The target is a glutaredoxin family protein from Bradyrhizobium, or possibly one domain of it.

Target sequence: MYASTSSMFRTRPHVGDIVVYGSRWCGITMMVRRHLDRAGVPYHFVDWEAYPEARSQLEWLAGGRIASPTVTIGGQVLVQPSLRELDWALTRAGYR

Starting nanobody, numbered sequentially along the chain: EVQLVESGGGTVQPGGSLRLSCEVSGTFIFILSMGWDRQAPGKQRELVATITSEGKTEYADSVKGRFAISRDKDKNTVYLEMNNLKPEDTAVYYCDVHYIDFRALRVYRSWGQGTQVTVSS

Here is the predicted structure of the unmutated complex.
Amino acid sequence: MYASTSSMFRTRPHVGDIVVYGSRWCGITMMVRRHLDRAGVPYHFVDWEAYPEARSQLEWLAGGRIASPTVTIGGQVLVQPSLRELDWALTRAGYR
Amino acid sequence: EVQLVESGGGTVQPGGSLRLSCEVSGTFIFILSMGWDRQAPGKQRELVATITSEGKTEYADSVKGRFAISRDKDKNTVYLEMNNLKPEDTAVYYCDVHYIDFRALRVYRSWGQGTQVTVSS
């Protein structure tokens, strides 16, 4: 058994692991962000118009089937979720 | 996964200056923010400064006006200019990074091994 280095203990998944990807000016994206804000759910927003590499990475992973917004919750991918789908996913992940 | 390489610590007299740097490397990542925490013996780890990918900065009240955080936009390197250092700034300083790993589609937090800053008369 090889001895482990301690470097792996300095990296951990962040609690509250929600990311909203999309265009800042997309109406559906604005609605999703407002919903999360009103529910007090913390999230990160990635404006893929400003960061096209992020869009490209998501498109590659999803086989080209993404649209604004795409929401990830702990690694689960939701493309243009309804607010009901979003709430369901939040409940399953322990946010509500 | 990321690798963090910190440098710039050391021992200085009160009123002195130091510049910390942290180079962050990794593939398939998106850096959300970079920054510095510190921990003095017997104390809880505290935020010192952060800078986001858009360049917004935040500082602990105890260091405002004395410390300046900056980043190199072409590299994932963050700097902390520490001026007018005081004995209470003595601590281990950790580079602290929040990023998305696109392979996992998750947000991770990583921090460095730490670099000692000692301010003594």
């Amino acid at each position: 058994m090889y001895a482990s280095t301690s470097s792996m203990f300095r990296t951990r998944p962040h609690v509250g692991d929600i990311v909203v990807y999309g265009s800042r000016w997309c109406g559906i994206t604005m609605m999703v962000r407002r919903h999360l804000d009103r529910a007090g759910v913390p999230y990160h927003f990635v404006d893929w118009e400003a960061y096209p590499e992020a869009r490209s990475q998501l498109e590659w992973l999803a086989g080209g089937r993404i649209a604004s917004p795409t929401v990830t919750i702990g690694g689960q991918v939701l493309v243009q979720p309804s607010l009901r789908e979003l709430d369901w996913a939040l409940t399953r992940a322990g946010y509500r | 996964e990321v690798q963090l390489v910190e440098s710039g610590g050391g021992t200085v007299q009160p009123g002195g200056s130091l510049r910390l740097s942290c180079e962050v490397s990794g593939t398939f990542i998106f850096i959300l923010s970079m920054g510095w925490d510190r921990q003095a013996p017997g104390k809880q780890r505290e935020l010192v400064a952060t800078i986001t990918s858009e360049g917004k900065t935040e500082y602990a009240d105890s260091v405002k006006g004395r410390f300046a955080i900056s980043r190199d936009k072409d590299k994932n390197t963050v700097y902390l200019e520490m001026n007018n250092l005081k004995p209470e700034d003595t601590a281990v300083y950790y580079c602290d990074v929040h990023y998305i790993d696109f392979r996992a589609l998750r947000v991770y937090r990583s921090w460095g091994q730490g670099t000692q800053v000692t301010v003594s008369s």

All structures and binding outcomes here are computed predictions, not measurements.

## Round 1: position 102

With histidine in place of Phe102 in CDR3, the nanobody is predicted to bind worse. Phenylalanine rests against the target's Tyr21, on a strand, and Ala54 and Gln57, on a helix. Histidine keeps these neighbours and adds hydrogen bonds to Tyr21 and Gln57, which apparently do not compensate for a smaller, more polar ring.

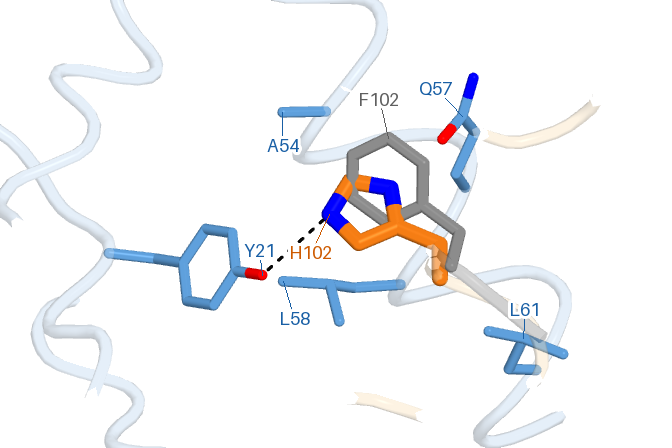
Histidine in place of Phe102 near Tyr21, Ala54 and Gln57, with the old side chain gray, the new one orange and target residues blue. The close-ups each come from a single predicted structure, whose polar contacts are dashed; the discussion ignores those that don't recur across predictions.

## Round 2: position 53

Leucine in place of Ser53 in CDR2 is expected to enhance affinity. Serine only grazes the target's Tyr51, whereas leucine lies against this loop residue, probably covering more of its ring with nonpolar surface. The nanobody's Phe30 also reaches the target's Glu53. This design becomes the running best.

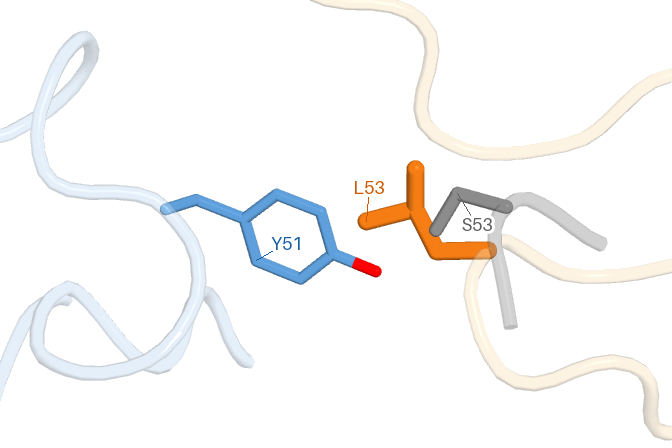
Leucine in place of Ser53, beside the target's Tyr51.

## Round 3: position 107

Leucine in place of Val107 in CDR3 leaves predicted affinity about the same, so valine stays. Both hydrogen bond to the target's His14 and Asp17 through their backbone and touch Asp17 and His44. Leucine also reaches the target's Val19, but contacts elsewhere are both gained and lost, with no evident net benefit.

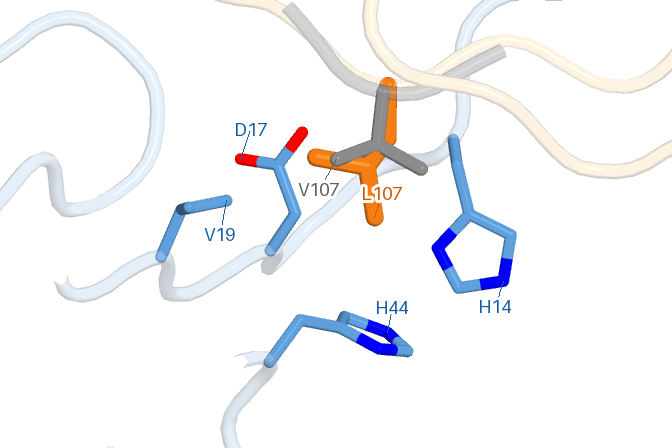
Leucine in place of Val107, among the target's His14, Asp17, Val19 and His44.

## Round 4: position 102

Tyrosine in place of Phe102 is predicted to bind worse than the running best. The ring still meets the target's Ala54 and Gln57 but loses Tyr21, and the nanobody's Val107 slips off the target's His44. As with histidine, a polar group may be hard to accommodate here.

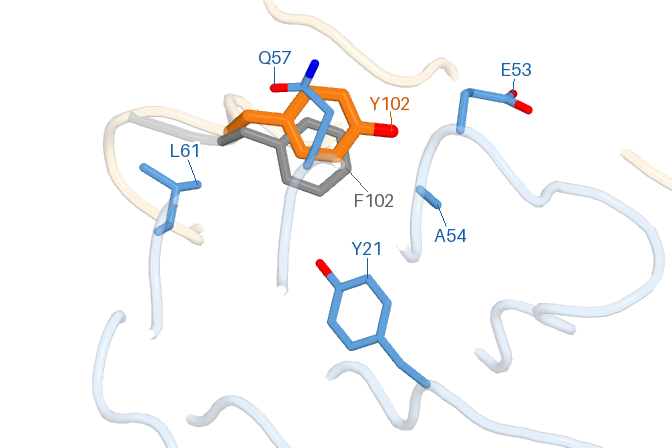
Tyrosine in place of Phe102, with the target's Tyr21, Ala54 and Gln57.

## Round 5: positions 105 and 107

Isoleucine in place of both Leu105 and Val107 is expected to reduce affinity. The backbone hydrogen bonds survive, including one from position 105 to the target's Gly75. Ile105 gains the target's Thr72 and Val77, and Ile107 gains His14 and Val19. These added contacts do not explain the decline, and neither change can be singled out.

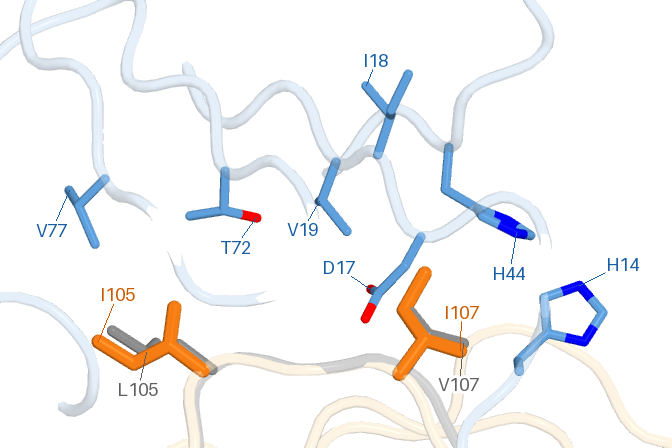
Isoleucine in place of Leu105 and Val107, near the target's His14, Val19, Thr72 and Val77.

## Round 6: position 109

Lysine in place of Arg109 in CDR3 makes little difference to predicted binding and is not kept. Arginine forms a backbone hydrogen bond with the target's Arg12 while holding its own positive charge close by. Lysine keeps the bond without that close approach, but the nanobody's Glu54 loses its salt bridge to the target's Arg24, perhaps cancelling any gain.

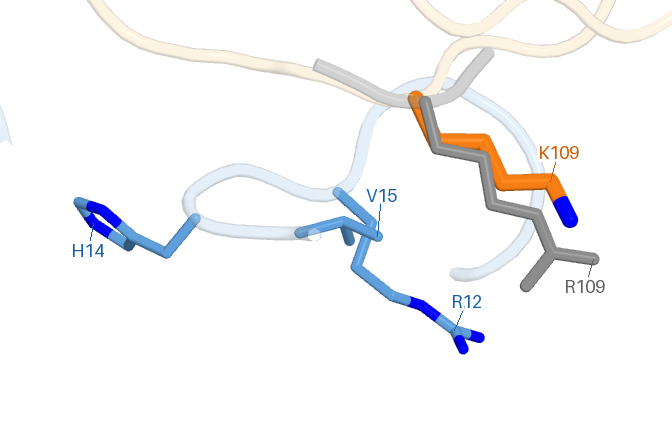
Lysine in place of Arg109, near the target's Arg12 and His14.

## Round 7: positions 106 and 109

Given histidine in place of Arg106 and lysine in place of Arg109, the design is predicted to bind worse. Both residues at 106 touch the target's Gly74, but arginine's salt bridge to Asp17 becomes a hydrogen bond. Since Lys109 alone is roughly neutral, the likely cost is that mostly uncharged histidine makes a poorer partner for the aspartate.

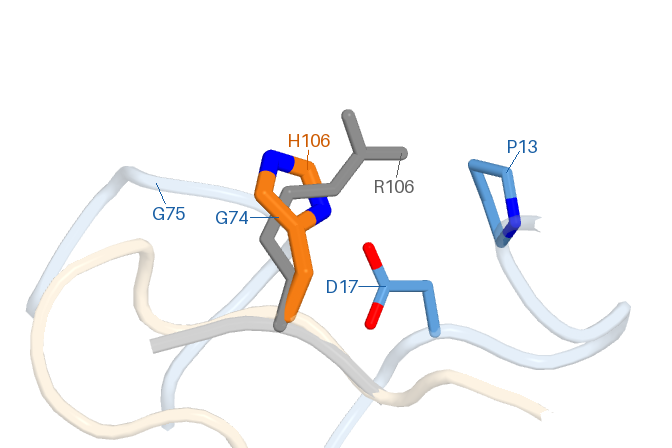
Histidine in place of Arg106, beside the target's Asp17 and Gly74.

## Round 8: positions 102 and 109

Isoleucine in place of Phe102, together with asparagine in place of Arg109, is expected to reduce affinity sharply. Ile102 gives up the target's Tyr21 and Ala54, touching only Gln57 and Leu61, while Asn109 retains the backbone bond to Arg12. Salt bridges to the target's Asp17 and Arg24 also disappear. Losing the broad aromatic face at 102 is a plausible cause, though the changes are not tested separately.

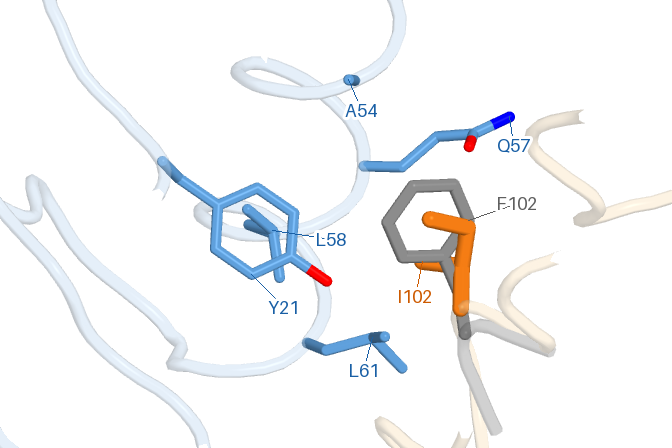
Isoleucine in place of Phe102, near the target's Tyr21, Ala54, Gln57 and Leu61.

## Round 9: position 100

With asparagine in place of Ile100 in CDR3, the nanobody is predicted to bind worse. Isoleucine sits on the target's Val19 and Tyr21. Asparagine trades that for a hydrogen bond to Tyr21, and the nanobody's Phe102 loses hold of the same tyrosine. A polar amide probably suits this nonpolar strand surface poorly.

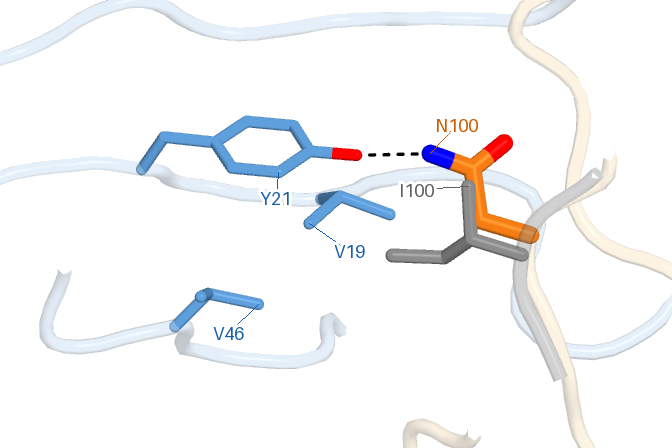
Asparagine in place of Ile100, by the target's Val19 and Tyr21.

## Round 10: positions 109 and 110

Glycine in place of both Arg109 and Ser110 leaves expected affinity essentially unchanged, and the running best stands. The backbone bond to the target's Arg12 goes, as does serine's hydrogen bond to Thr11, and the glycines merely brush this stretch. Either those bonds contribute little, or removing the repulsion between arginines offsets their loss.

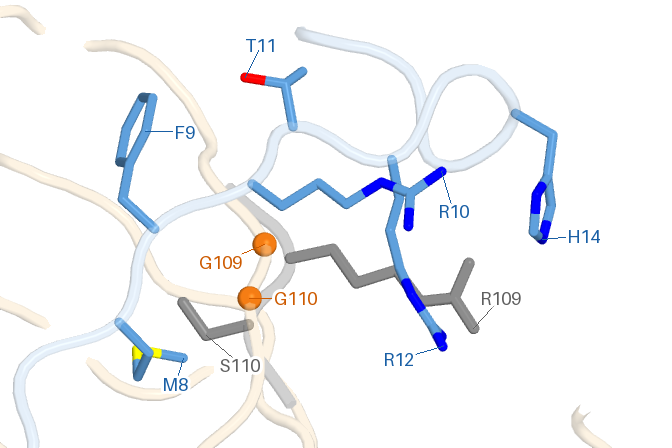
Glycine in place of Arg109 and Ser110, alongside the target's Phe9, Arg10, Thr11 and Arg12.

## Round 11: positions 98 and 102

A design with asparagine in place of His98 and tryptophan in place of Phe102, both in CDR3, is predicted to bind better. His98 has no consistent partner in the running best, whereas Asn98 meets the target's His44. Tryptophan keeps the target's Tyr21, Ala54 and Gln57 and extends to Leu61, so its larger ring seems to span strand and helix more fully. The nanobody's Glu54 also gains a salt bridge to the target's Arg33. Either change could be responsible, and both carry forward.

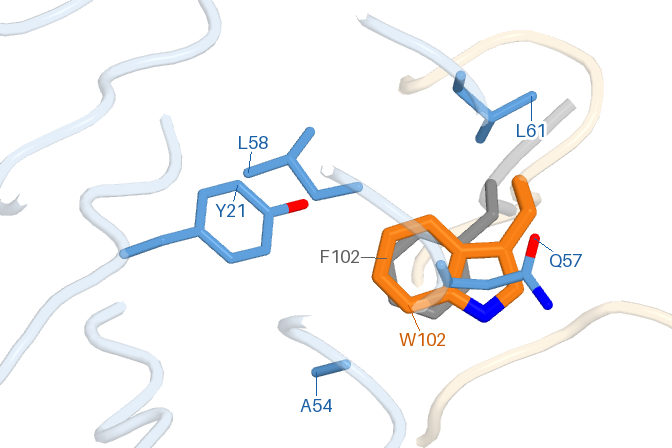
Tryptophan in place of Phe102, with the target's Tyr21, Ala54, Gln57 and Leu61.

## Round 12: positions 100 and 104

Valine in place of Ile100, with threonine in place of Ala104 in CDR3, is expected to enhance affinity, and the pair joins the running best. Valine stays nonpolar but only skims the target's Val19 and Tyr21, and threonine, like alanine, hardly reaches Gly75. The nanobody shifts on the target, and its Leu105 loses the backbone bond to Gly75. The contacts offer no clear explanation for the gain.

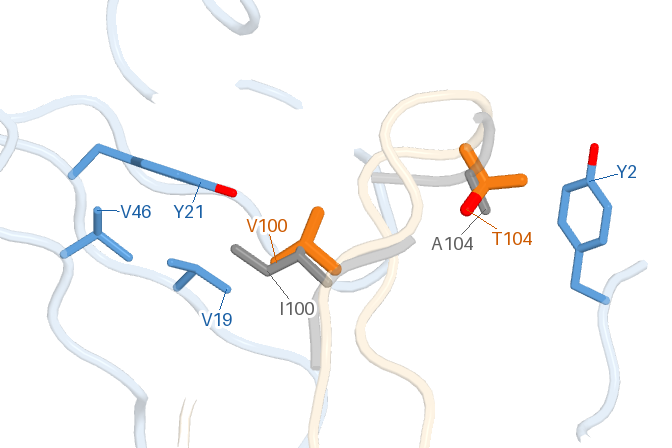
Valine in place of Ile100 and threonine in place of Ala104, with the target's Val19 and Tyr21.

## Round 13: positions 101 and 102

Asparagine in place of Asp101 and phenylalanine in place of Trp102 give a design predicted to bind worse. Neither residue at 101 makes lasting contact. Phenylalanine holds the target's Ala54, Gln57 and Leu61 but misses Tyr21, suggesting that it spans this site less well, although the lost charge at 101 could also matter.

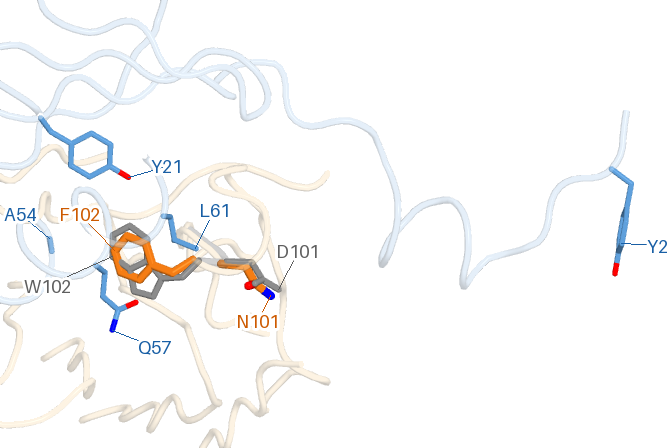
Phenylalanine in place of Trp102 and asparagine in place of Asp101, with the target's Tyr21, Ala54, Gln57 and Leu61.

## Round 14: positions 98 and 102

Serine in place of Asn98, combined with phenylalanine in place of Trp102, is expected to reduce affinity. The shorter serine scarcely reaches the target's His44, and phenylalanine again misses Tyr21. The nanobody shifts, and its Glu54 lets go of the target's Arg33 and Phe45. Two declines sharing Phe102 support tryptophan without isolating its effect.

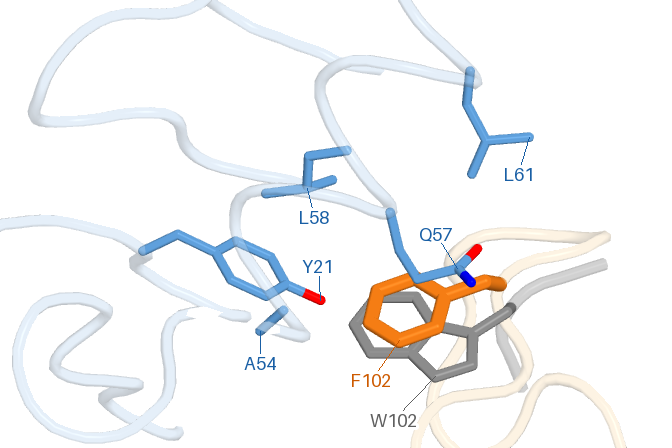
Phenylalanine in place of Trp102, near the target's Tyr21, Ala54, Gln57 and Leu61.

## Round 15: positions 32 and 105

With tryptophan in place of Leu32 in CDR1 and alanine in place of Leu105, the design is predicted to bind far worse. In the running best, Leu32 lies against the target's His44, and Leu105 against Leu58 and Leu61 on the helix. The variant yields no reliable bound structure, so crowding at 32 and lost hydrophobic contact at 105 are only possible explanations.

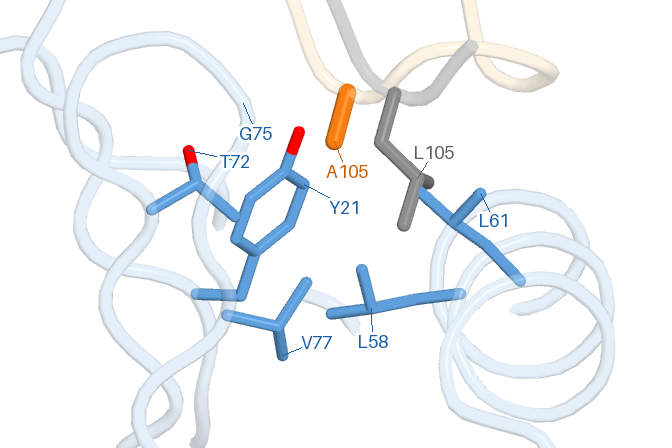
Alanine in place of Leu105, with the target's Leu58 and Leu61.

## Round 16: position 103

Predicted affinity holds about steady with lysine in place of Arg103 in CDR3, so arginine remains. The nanobody shifts and its Leu105 touches the target's Gly75, but neither side chain at 103 engages the target consistently, which fits the neutral result.

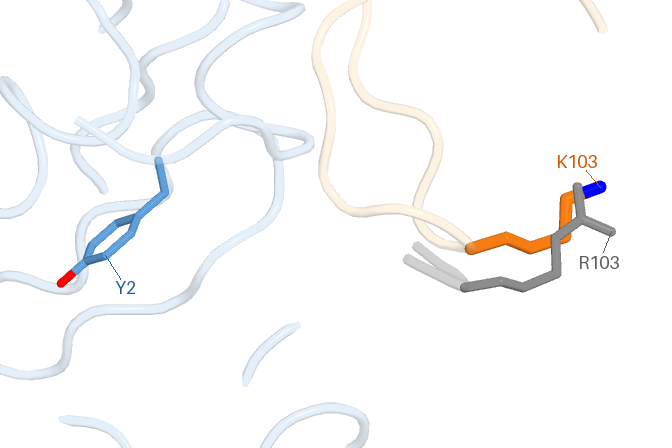
Lysine in place of Arg103, shown with the target's Tyr2.

## What the predictions favor

The overall best is the round 12 design, carrying Leu53, Asn98, Val100, Trp102 and Thr104. It is predicted to bind far better than the starting nanobody, with a confidently modelled interface.

Final sequence: EVQLVESGGGTVQPGGSLRLSCEVSGTFIFILSMGWDRQAPGKQRELVATITLEGKTEYADSVKGRFAISRDKDKNTVYLEMNNLKPEDTAVYYCDVNYVDWRTLRVYRSWGQGTQVTVSS

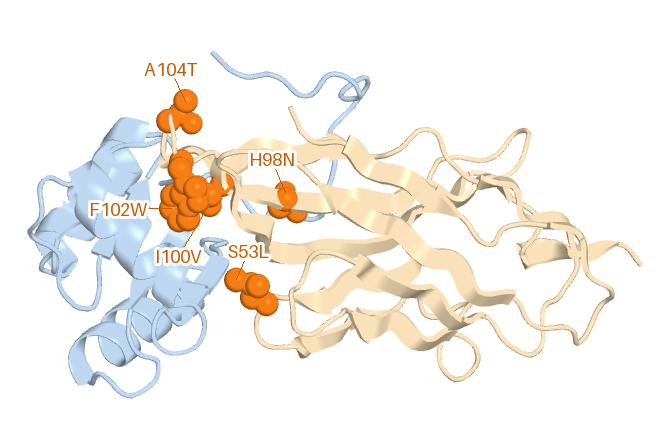
The whole final complex, with the target pale blue, the nanobody pale orange and side chains that differ from the start as orange spheres.

The predictions favor hydrophobic coverage of the target's strands and neighbouring helix. Position 102 does best in designs with a large aromatic side chain, tryptophan, spanning the target's Tyr21, Ala54, Gln57 and Leu61. The nanobody's Leu105 covers the target's Leu58 and Leu61, while Phe30 and Leu53 cover Val46 and Tyr51. Around the target's His44, the favored design places the modestly sized Leu32, Asn98 and Val107. Position 100 appears to want a nonpolar residue, though not necessarily close contact.

Complementary charges complete the modelled interface: the nanobody's Arg106 pairs with the target's Asp17, Glu54 with Arg24 and Arg33, and Asp96 with Arg12. Positions 103, 109 and 110 tolerate some variation.

The predictions argue against histidine or tyrosine at 102, asparagine at 100 and giving up the salt bridge at 106. They especially disfavor two combinations: isoleucine at 102 with asparagine at 109, and tryptophan at 32 with alanine at 105. On this target, a new hydrogen bond is not expected to repay making a hydrophobic contact polar.